Designing an antibody against a bacterial heme-binding protein

The target, a heme-binding protein from bacteria: MNFKKAVQYLEAAKSIGEEQGVQVSVAVLDAAGHLVLVARGKEEAWHGPYMAIGKARLAAAFRKPTSELMEQWKDRPMFGQSLTEIIPGGVTLNKGGFPIFEDGVCIGALGIGGGSPDIDHDIALKTVNSLVKSP

The starting antibody Fv, with heavy and light chains each numbered sequentially: VH: QVQLVESGGGVVQPGRSLRLSCAASGFTFSKINMHWVRQTPDRGLEWVAIIYSIGNAKFYADSVKGRFTISRDNYKNTLYLQMNSLRAEDTAVYFCARKNKKPGQAIGFAYWGQGTLVTVSS VL: DIQMTQSPSTLSASVGDRVTITCRASQSIEELFAWYQQKPGKAPKLLIYKASNLQTGVPSRFSGSGSGTEFTLTISGLQPDDFVTYYCLQSLIDETFGQGTKVEIK

In silico complex, binder last:
């Protein structure tokens, strides 16, 4: 994941979010969970960038959408809560985080905030699918 | 002021191909996401596809996925729908449409073309 | 995936009547919902966007309400031009129209 590719994810996420009336906060991380790019959605939503980073960090750590992790851990809430203490920088256990794969290898993760959990999930899913490389 | 004009409809046999065009004017086409919607008397309105202003992002209804391709030419202000492997159930009036770009008005197709009829029959 | 059930399919009324059309979603779609009017041979016309907001140029006799799974279009004081077909639309994940409601003169 480099900056040029992260900008493509940002632009796609903003365009897709506009179709649902959402000014998205967007975070793009590399495979190691380090920040490559973050953008605030609504100006007054100063927390949006941090929530987006936390979603992307969680998706990068487990190579799974945060929606799947929520379902996987629904009966283990104390485990889910403990991850904020274990994973450096913190994580956000909420819908809207997706890993990004190229040729079966995770190259990074995307985090989306600014809508409801289902809307954030949909925007993130469409964004990662819009930039899927051919084999 | 905003104007969308479809063309390219006609009568074709099953299995054949057809390309629809939608000429756009009165707005900055390159910054607007564009959709195709079709309609039959018996099945009503059915969303077909979207192409985002970025140009990479495209999504299709399951009924047309793999057979139809949405595309755009931002220099000609034209939206396209390439329809391959046409079936009788693809018979419909095809509209191009866009949503309002103004803040808080993005839900719902505010602008439509007049439609172009595609008939698939043997 | 999301089913939109519009009721009634046909509605008989007189000029001046108040009528209500309902759409029900198979799951919550929040306020990502719109209402359309369509005259024969014409493209659909947007009436209500985001569940309750009146589109520019639409008469105030049209109003929309609802969120989540149930939405209503109300026409207060039907005019002769209102005896046409109405459609709802959800825009949460994808775009799904209701099957339509034809408003007929009694």
């Amino acid at each position: 994941m480099n900056f040029k590719k992260a900008v493509q994810y940002l632009e796609a996420a903003k365009s897709i979010g506009e179709e649902q009336g959402v000014q998205v906060s967007v975070a793009v991380l590399d495979a190691a969970g380090h920040l490559v790019l973050v953008a605030r959605g609504k100006e007054e939503a100063w927390h949006g960038p941090y929530m987006a980073i936390g979603k992307a960090r969680l998706a990068a750590a487990f190579r799974k959408p945060t929606s799947e992790l929520m379902e996987q851990w629904k009966d283990r809430p104390m485990f889910g809560q403990s991850l904020t203490e274990i994973i450096p920088g913190g994580v956000t256990l909420n819908k809207g985080g997706f890993p990004i794969f190229e040729d079966g290898v995770c190259i990074g993760a995307l985090g989306i905030g600014g809508g409801s959990p289902d809307i954030d999930h949909d925007i993130a899913l469409k964004t990662v699918n819009s930039l899927v490389k051919s084999p | 002021q905003v104007q969308l004009v479809e063309s390219g409809g006609g009568v074709v046999q099953p299995g054949r191909s057809l390309r629809l065009s939608c000429a756009a004017s009165g707005f900055t086409f390159s910054k607007i996401n564009m959709h195709w919607v079709r309609q039959t008397p018996d099945r009503g309105l059915e969303w077909v596809a979207i192409i985002y202003s970025i140009g990479n992002a495209k999504f299709y209804a399951d009924s047309v996925k793999g057979r139809f391709t949405i595309s755009r030419d931002n220099y000609k202000n034209t939206l396209y729908l390439q329809m391959n492997s046409l079936r009788a159930e693809d018979t419909a009036v095809y509209f191009c449409a866009r949503k309002n770009k103004k803040p808080g008005q993005a839900i719902g197709f505010a602008y439509w073309g007049q439609g172009t009829l595609v008939t698939v029959s043997s | 995936d999301i089913q939109m059930t519009q009721s009634p399919s046909t509605l008989s009324a007189s000029v001046g009547d108040r009528v209500t059309i309902t759409c029900r979603a198979s799951q919550s779609i929040e306020e990502l919902f719109a209402w359309y009017q369509q005259k024969p041979g014409k493209a659909p016309k947007l009436l209500i966007y985001k569940a309750s907001n009146l589109q520019t140029g639409v008469p105030s006799r049209f109003s929309g309400s609802g969120s989540g799974t149930e939405f209503t279009l109300t026409i207060s004081g039907l005019q002769p031009d209102d005896f046409v077909t109405y459609y709802c639309l959800q825009s949460l994940i994808d775009e799904t129209f209701g099957q339509g409601t034809k408003v007929e003169i009694k």

All structures and binding effects described here were predicted by computer, not measured.

Trial 1. Changing heavy asparagine 56 to tyrosine, in CDR-H2, was predicted to boost binding. The asparagine had only grazed the target's Ser130, whereas the tyrosine packed against target Leu131 and hydrogen-bonded to the backbone of Gln8. A long ring with a polar tip probably suited the gap between these helical residues. This design became the baseline.

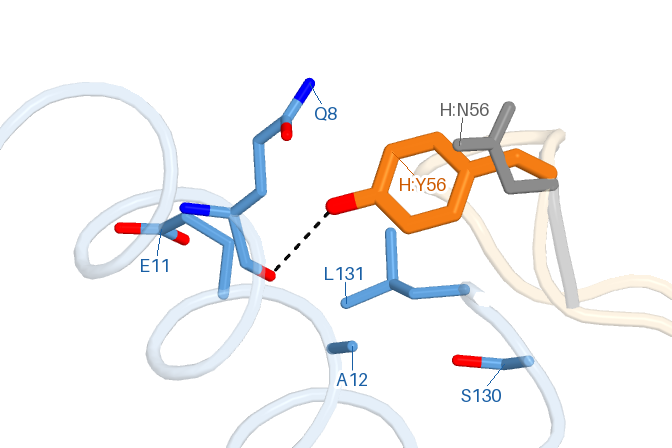
Heavy asparagine 56 (gray) to tyrosine (orange), with target residues including Gln8, Ser130 and Leu131 in blue. Only one of the repeated predictions is pictured each time, with dashes for its possible hydrogen bonds; the description keeps to bonds found in a majority of the models.

Trial 2. With light glutamate 30 changed to lysine, predicted affinity decreased. The CDR-L1 glutamate had hydrogen-bonded to Ser116 in a target loop and rested against Ile119. Lysine, which cannot accept a hydrogen bond at its charged tip, merely brushed Ser116. The glutamate stayed.

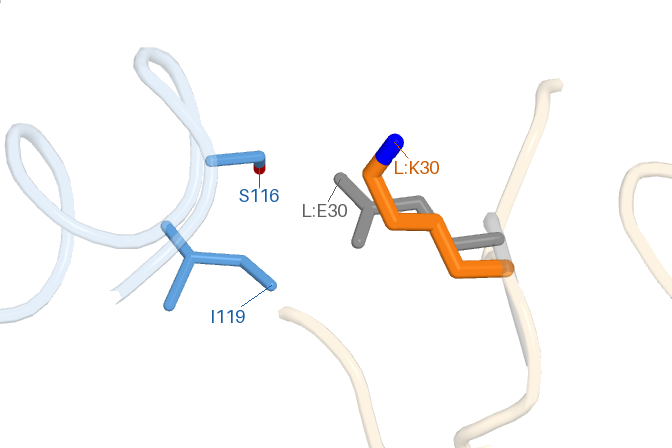
Light glutamate 30 to lysine, with target Ser116 and Ile119.

Trial 3. Light leucine 32 to threonine, also in CDR-L1, left predicted affinity about the same. The shorter side chain hardly reached the target's Ile119, where leucine had packed, and heavy Ile107 lost its contact with target Gln20. Those contacts apparently contributed little, and the baseline kept leucine.

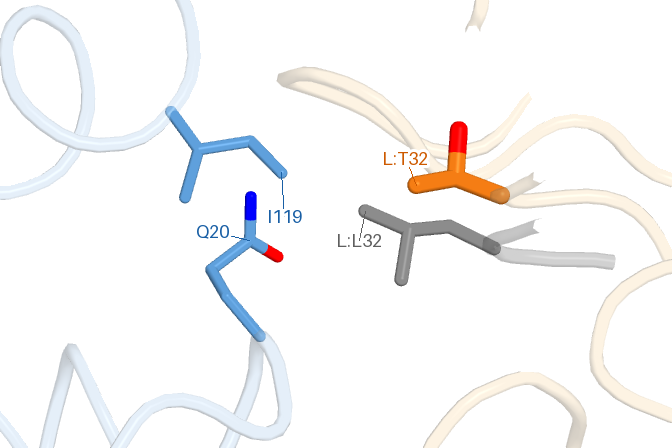
Light leucine 32 to threonine, with target Gln20 and Ile119.

Trial 4. Heavy lysine 99 to tyrosine, in CDR-H3, was expected to reduce affinity sharply. The lysine had packed on the target's Glu19, formed a salt bridge with it and hydrogen-bonded to its backbone. With tyrosine, the complex could not be modelled reliably. A rigid, neutral ring was probably a poor substitute for a flexible, positive chain, and lysine remained.

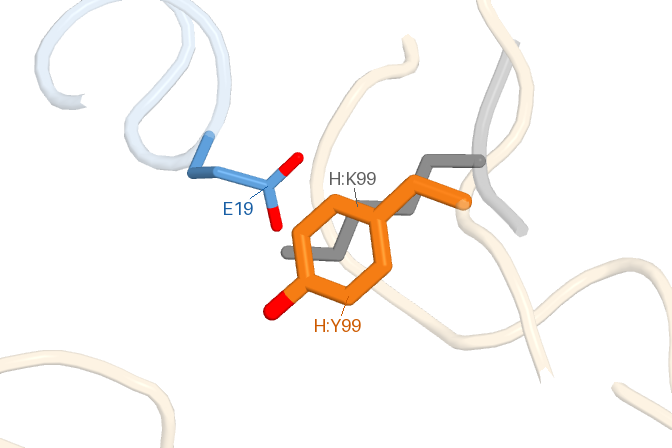
Heavy lysine 99 to tyrosine, with target Glu19.

Trial 5. Predicted affinity fell when heavy isoleucine 54, in CDR-H2, became tryptophan. Isoleucine had lain against the target's Glu11 and Ala12. Tryptophan kept Ala12 but traded Glu11 for Leu131, where it may have crowded heavy Tyr56. The change was dropped.

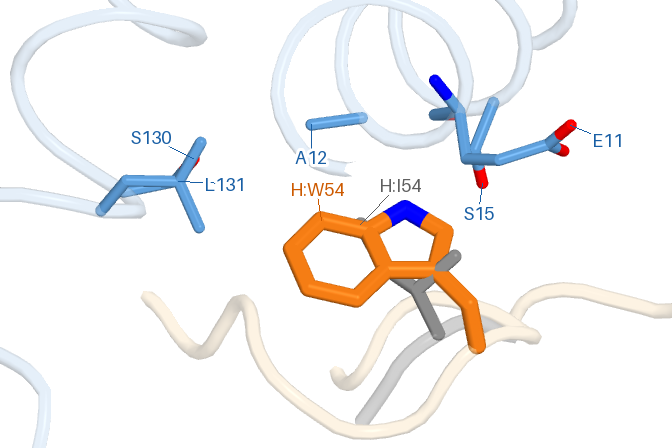
Heavy isoleucine 54 to tryptophan, with target Glu11, Ala12 and Leu131.

Trial 6. Heavy isoleucine 54 to asparagine was predicted to diminish binding. Packing on the target's Glu11 and Ala12 faded to a faint touch, with no hydrogen bond in return. Together with the tryptophan result, this suggested a preference for a compact, nonpolar side chain, and isoleucine was retained.

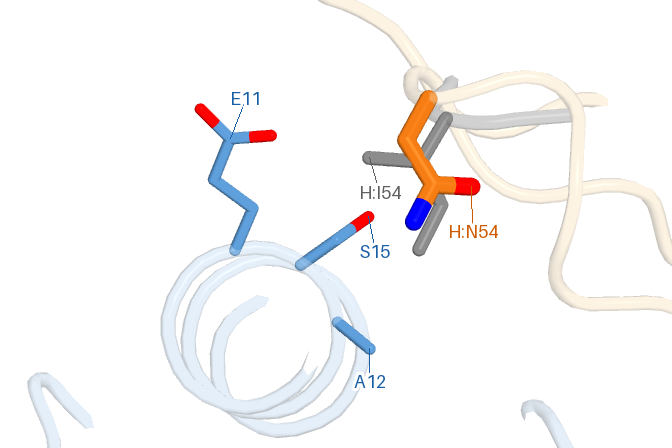
Heavy isoleucine 54 to asparagine, with target Glu11, Ala12 and Ser15.

Trial 7. Changing heavy tyrosine 56 to methionine lowered predicted affinity. Methionine held no lasting contact, giving up both the target's Gln8 backbone and Leu131. Nearby, heavy Ala57 settled against target Ser130, while heavy Ser53 lost its hydrogen bond to target Ser15. A flexible hydrophobic chain seemed unable to replace the ring and hydroxyl, so tyrosine stayed.

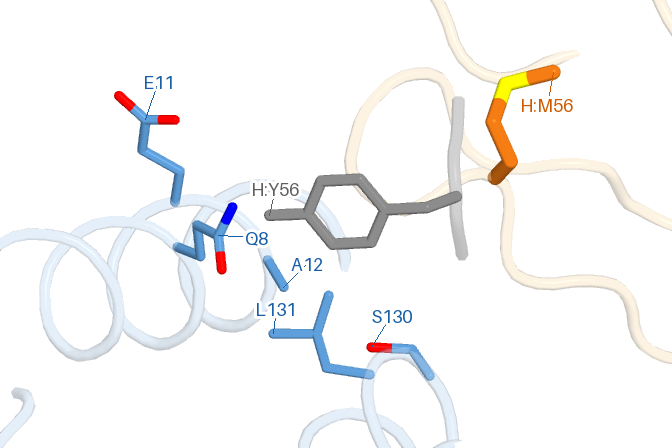
Heavy tyrosine 56 to methionine, with target Gln8, Ser130 and Leu131.

Trial 8. Heavy asparagine 33 to aspartate, in CDR-H1, brought a large decrease in predicted affinity. Asparagine had hydrogen-bonded to the target's Glu19 and the backbone of Ser15, while the aspartate variant gave no trustworthy binding arrangement. Despite its similar shape, aspartate lacks the amide hydrogen-bond donor and would probably repel Glu19. The baseline was unchanged.

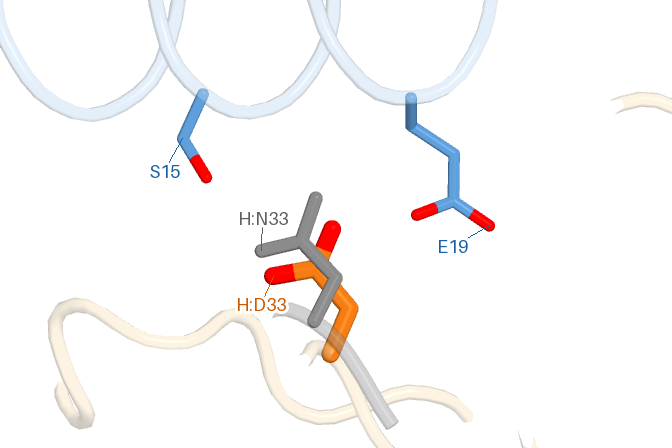
Heavy asparagine 33 to aspartate, with target Ser15 and Glu19.

Trial 9. Heavy alanine 57 to leucine, in CDR-H2, was expected to enhance affinity. Alanine had scarcely met the target's Ser130, but leucine packed on Ala12. Covering that nonpolar spot apparently outweighed some losses: heavy Asn33 and Ser53 gave up hydrogen bonds to target Ser15, and heavy Ile54 stopped packing on target Ala12. Leucine joined the baseline.

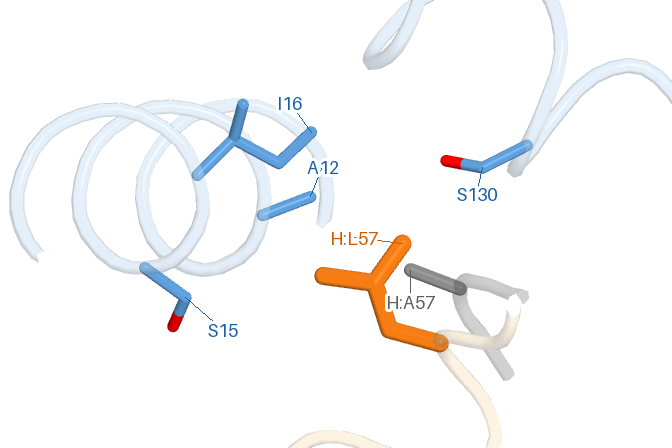
Heavy alanine 57 to leucine, with target Ala12, Ser15, Ile16 and Ser130.

Trial 10. Predicted affinity decreased with heavy phenylalanine 59 to leucine. The CDR-H2 ring had spanned the target's Ile16 and Lys126, while leucine reached only Lys126. Heavy Asn33 gained packing on target Glu19, but that seemingly did not make up for the missing hydrophobic contact. Phenylalanine was kept.

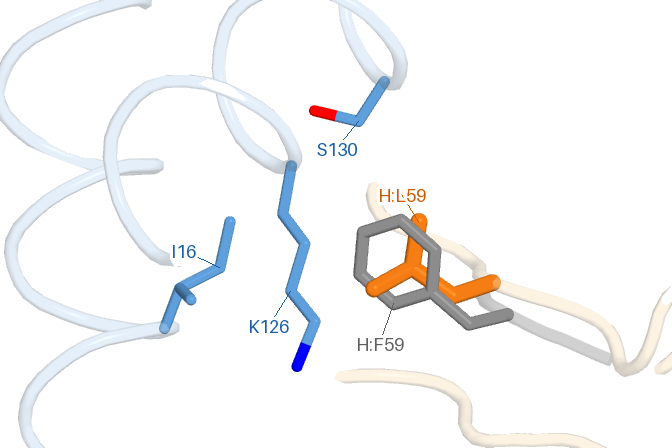
Heavy phenylalanine 59 to leucine, with target Ile16 and Lys126.

Trial 11. Heavy leucine 57 to tyrosine was predicted to diminish binding greatly. Leucine had fitted against the target's Ala12, whereas tyrosine yielded no dependable model of the complex. The ring may have been too large for the space beside this helix, and the change was discarded.

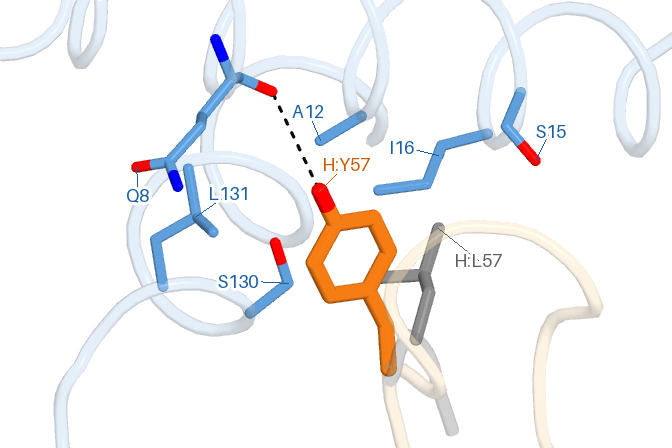
Heavy leucine 57 to tyrosine, with target Ala12, Ile16, Ser130 and Leu131.

Trial 12. Changing heavy lysine 101 to histidine, in CDR-H3, made little difference to predicted affinity. The lysine's salt bridge to target Glu18 in the starting design was already absent from the baseline, and histidine made no stable contact either. With little apparently at stake here, lysine stayed.

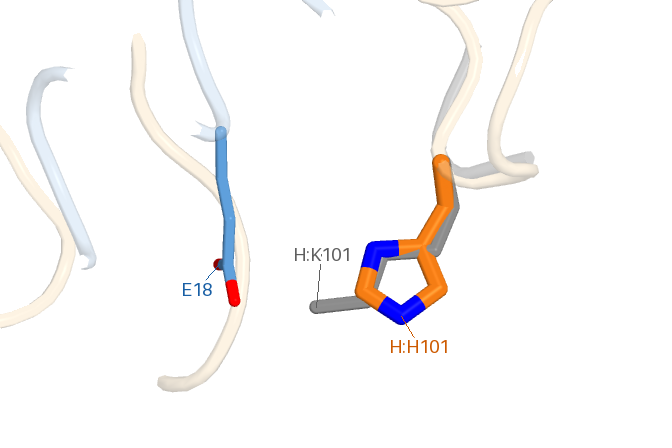
Heavy lysine 101 to histidine, with target Glu18.

Trial 13. Predicted affinity increased with light leucine 32 to phenylalanine. The ring kept the contact with target Ile119 and extended to Val22 in a loop. Since threonine had matched leucine, the gain plausibly came from this extra reach. Heavy Asn33 also packed on target Glu19, and CDR-L3 contacts shifted. Light Asp94 formed a salt bridge with target Lys126 but neared the like-charged Asp122, light Ile93 lost its backbone hydrogen bond to that lysine, and light Glu95 no longer sat close to target Glu19. This became the new baseline.

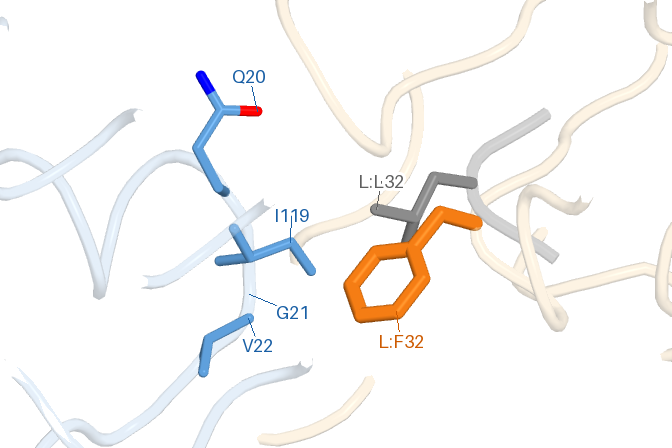
Light leucine 32 to phenylalanine, with target Val22 and Ile119.

Trial 14. Heavy isoleucine 54 to glutamate was expected to reduce affinity. Isoleucine by now only skimmed the target's Glu11, Ala12 and Ser15, and glutamate made no consistent contact, perhaps repelled by Glu11. Heavy Asn33 and Leu57 lost packing on target Glu19 and Ile16, respectively, and light Glu95 again approached that glutamate. Isoleucine, which may help position its neighbors, remained.

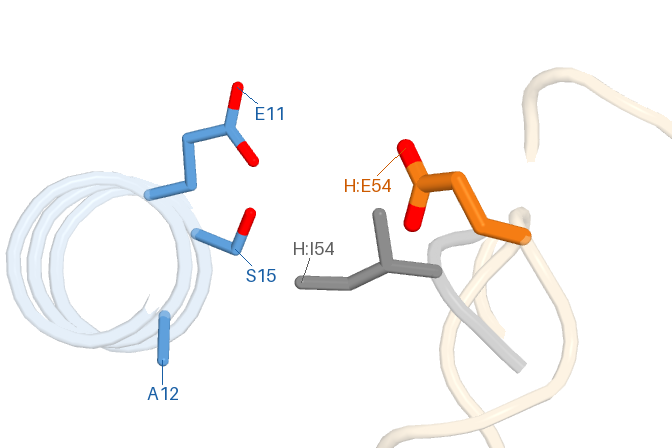
Heavy isoleucine 54 to glutamate, with target Glu11, Ala12 and Ser15.

Trial 15. With heavy leucine 57 changed to serine, predicted affinity dropped steeply. Serine hydrogen-bonded to the target's Ser130 but abandoned Ala12 and Ile16. Heavy Phe59 also lost target Ile16, and light Asp94 moved away from target Lys126 and Asp122. Hydrogen bonds appeared from heavy Asn33 to target Ser15 and from the light Ile93 backbone to target Gln20 and Lys126, yet these apparently could not replace the hydrophobic packing. Leucine was retained.

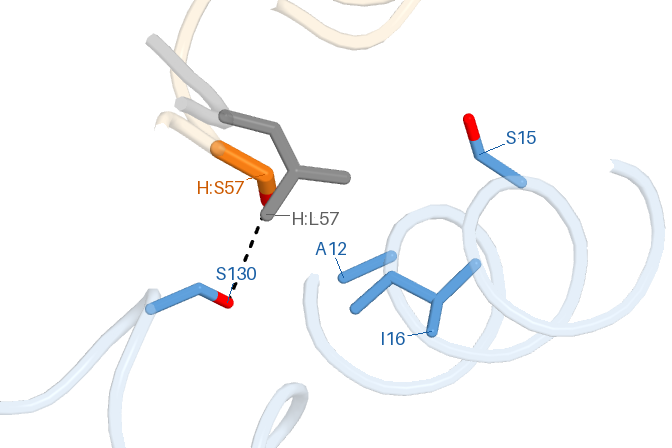
Heavy leucine 57 to serine, with target Ala12, Ile16 and Ser130.

Trial 16. Light glutamate 95 to tyrosine, in CDR-L3, left predicted binding essentially unchanged. Glutamate had just brushed the target's Gln20, while tyrosine hydrogen-bonded to Glu19. Light Asp94 also drew away from target Asp122, but heavy Asn33 lost its packing on target Glu19. These effects may have cancelled out, and the change was not carried forward.

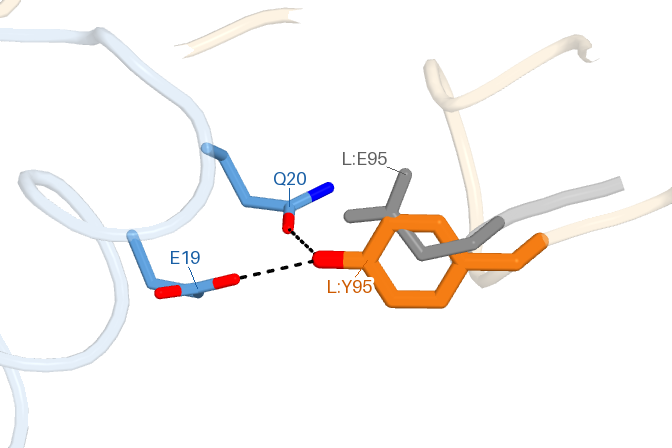
Light glutamate 95 to tyrosine, with target Glu19 and Gln20.

Trial 17. Heavy lysine 99 to leucine was predicted to diminish binding. Leucine preserved the packing on the target's Glu19 but could not supply the hydrogen bond to its backbone. As with tyrosine, losing the flexible, positively charged donor was the likely cause, and lysine stayed.

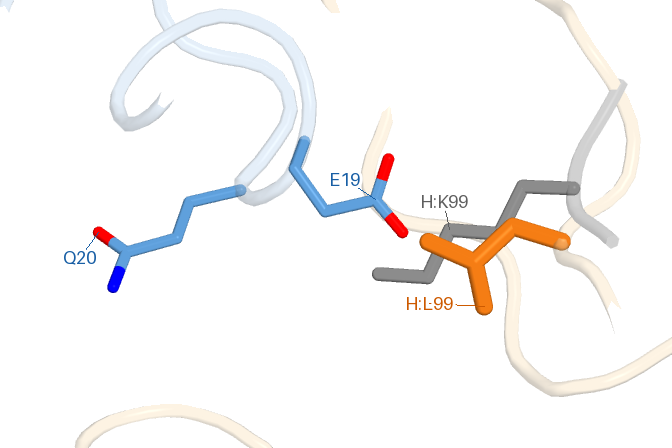
Heavy lysine 99 to leucine, with target Glu19 and Gln20.

The best design was the baseline set in trial 13, combining heavy asparagine 56 to tyrosine, heavy alanine 57 to leucine and light leucine 32 to phenylalanine. Its interface was modelled with confidence, and its predicted affinity was far higher than at the start.

The final sequence: VH: QVQLVESGGGVVQPGRSLRLSCAASGFTFSKINMHWVRQTPDRGLEWVAIIYSIGYLKFYADSVKGRFTISRDNYKNTLYLQMNSLRAEDTAVYFCARKNKKPGQAIGFAYWGQGTLVTVSS VL: DIQMTQSPSTLSASVGDRVTITCRASQSIEEFFAWYQQKPGKAPKLLIYKASNLQTGVPSRFSGSGSGTEFTLTISGLQPDDFVTYYCLQSLIDETFGQGTKVEIK

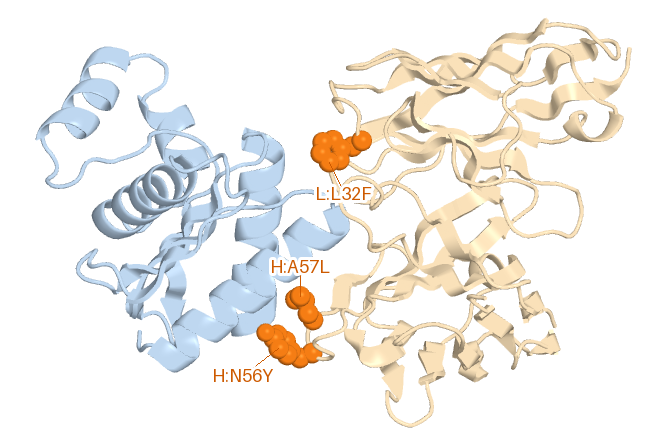
The final complex, with the target in pale blue, the binder in pale orange and the changed side chains as orange spheres.

The predictions favored a binder that surrounded the target's Glu19 with hydrogen-bond donors: heavy Asn33 and His35 for the glutamate and heavy Lys99 for its backbone. Heavy Ile50 and Tyr52 packed alongside, though these two and His35 were never varied.

Around that polar center, the predictions favored well-sized hydrophobic side chains. Heavy 56 suited a tyrosine against target Leu131, heavy 57 a leucine over target Ala12 and Ile16, and heavy 59 a phenylalanine spanning target Ile16 and Lys126. Light 32 did best with a phenylalanine reaching target Val22 and Ile119. Isoleucine at heavy 54 and glutamate at light 30 were preferred to the alternatives tried, despite making no firm contacts in the final model.

The changes to avoid, by these predictions, were an acid at heavy 33, tyrosine or leucine at heavy 99, lysine at light 30, and bulky or polar replacements at heavy 54 and 57. Extra hydrogen bonds alone did not ensure better predicted binding, especially when they came at the cost of hydrophobic packing.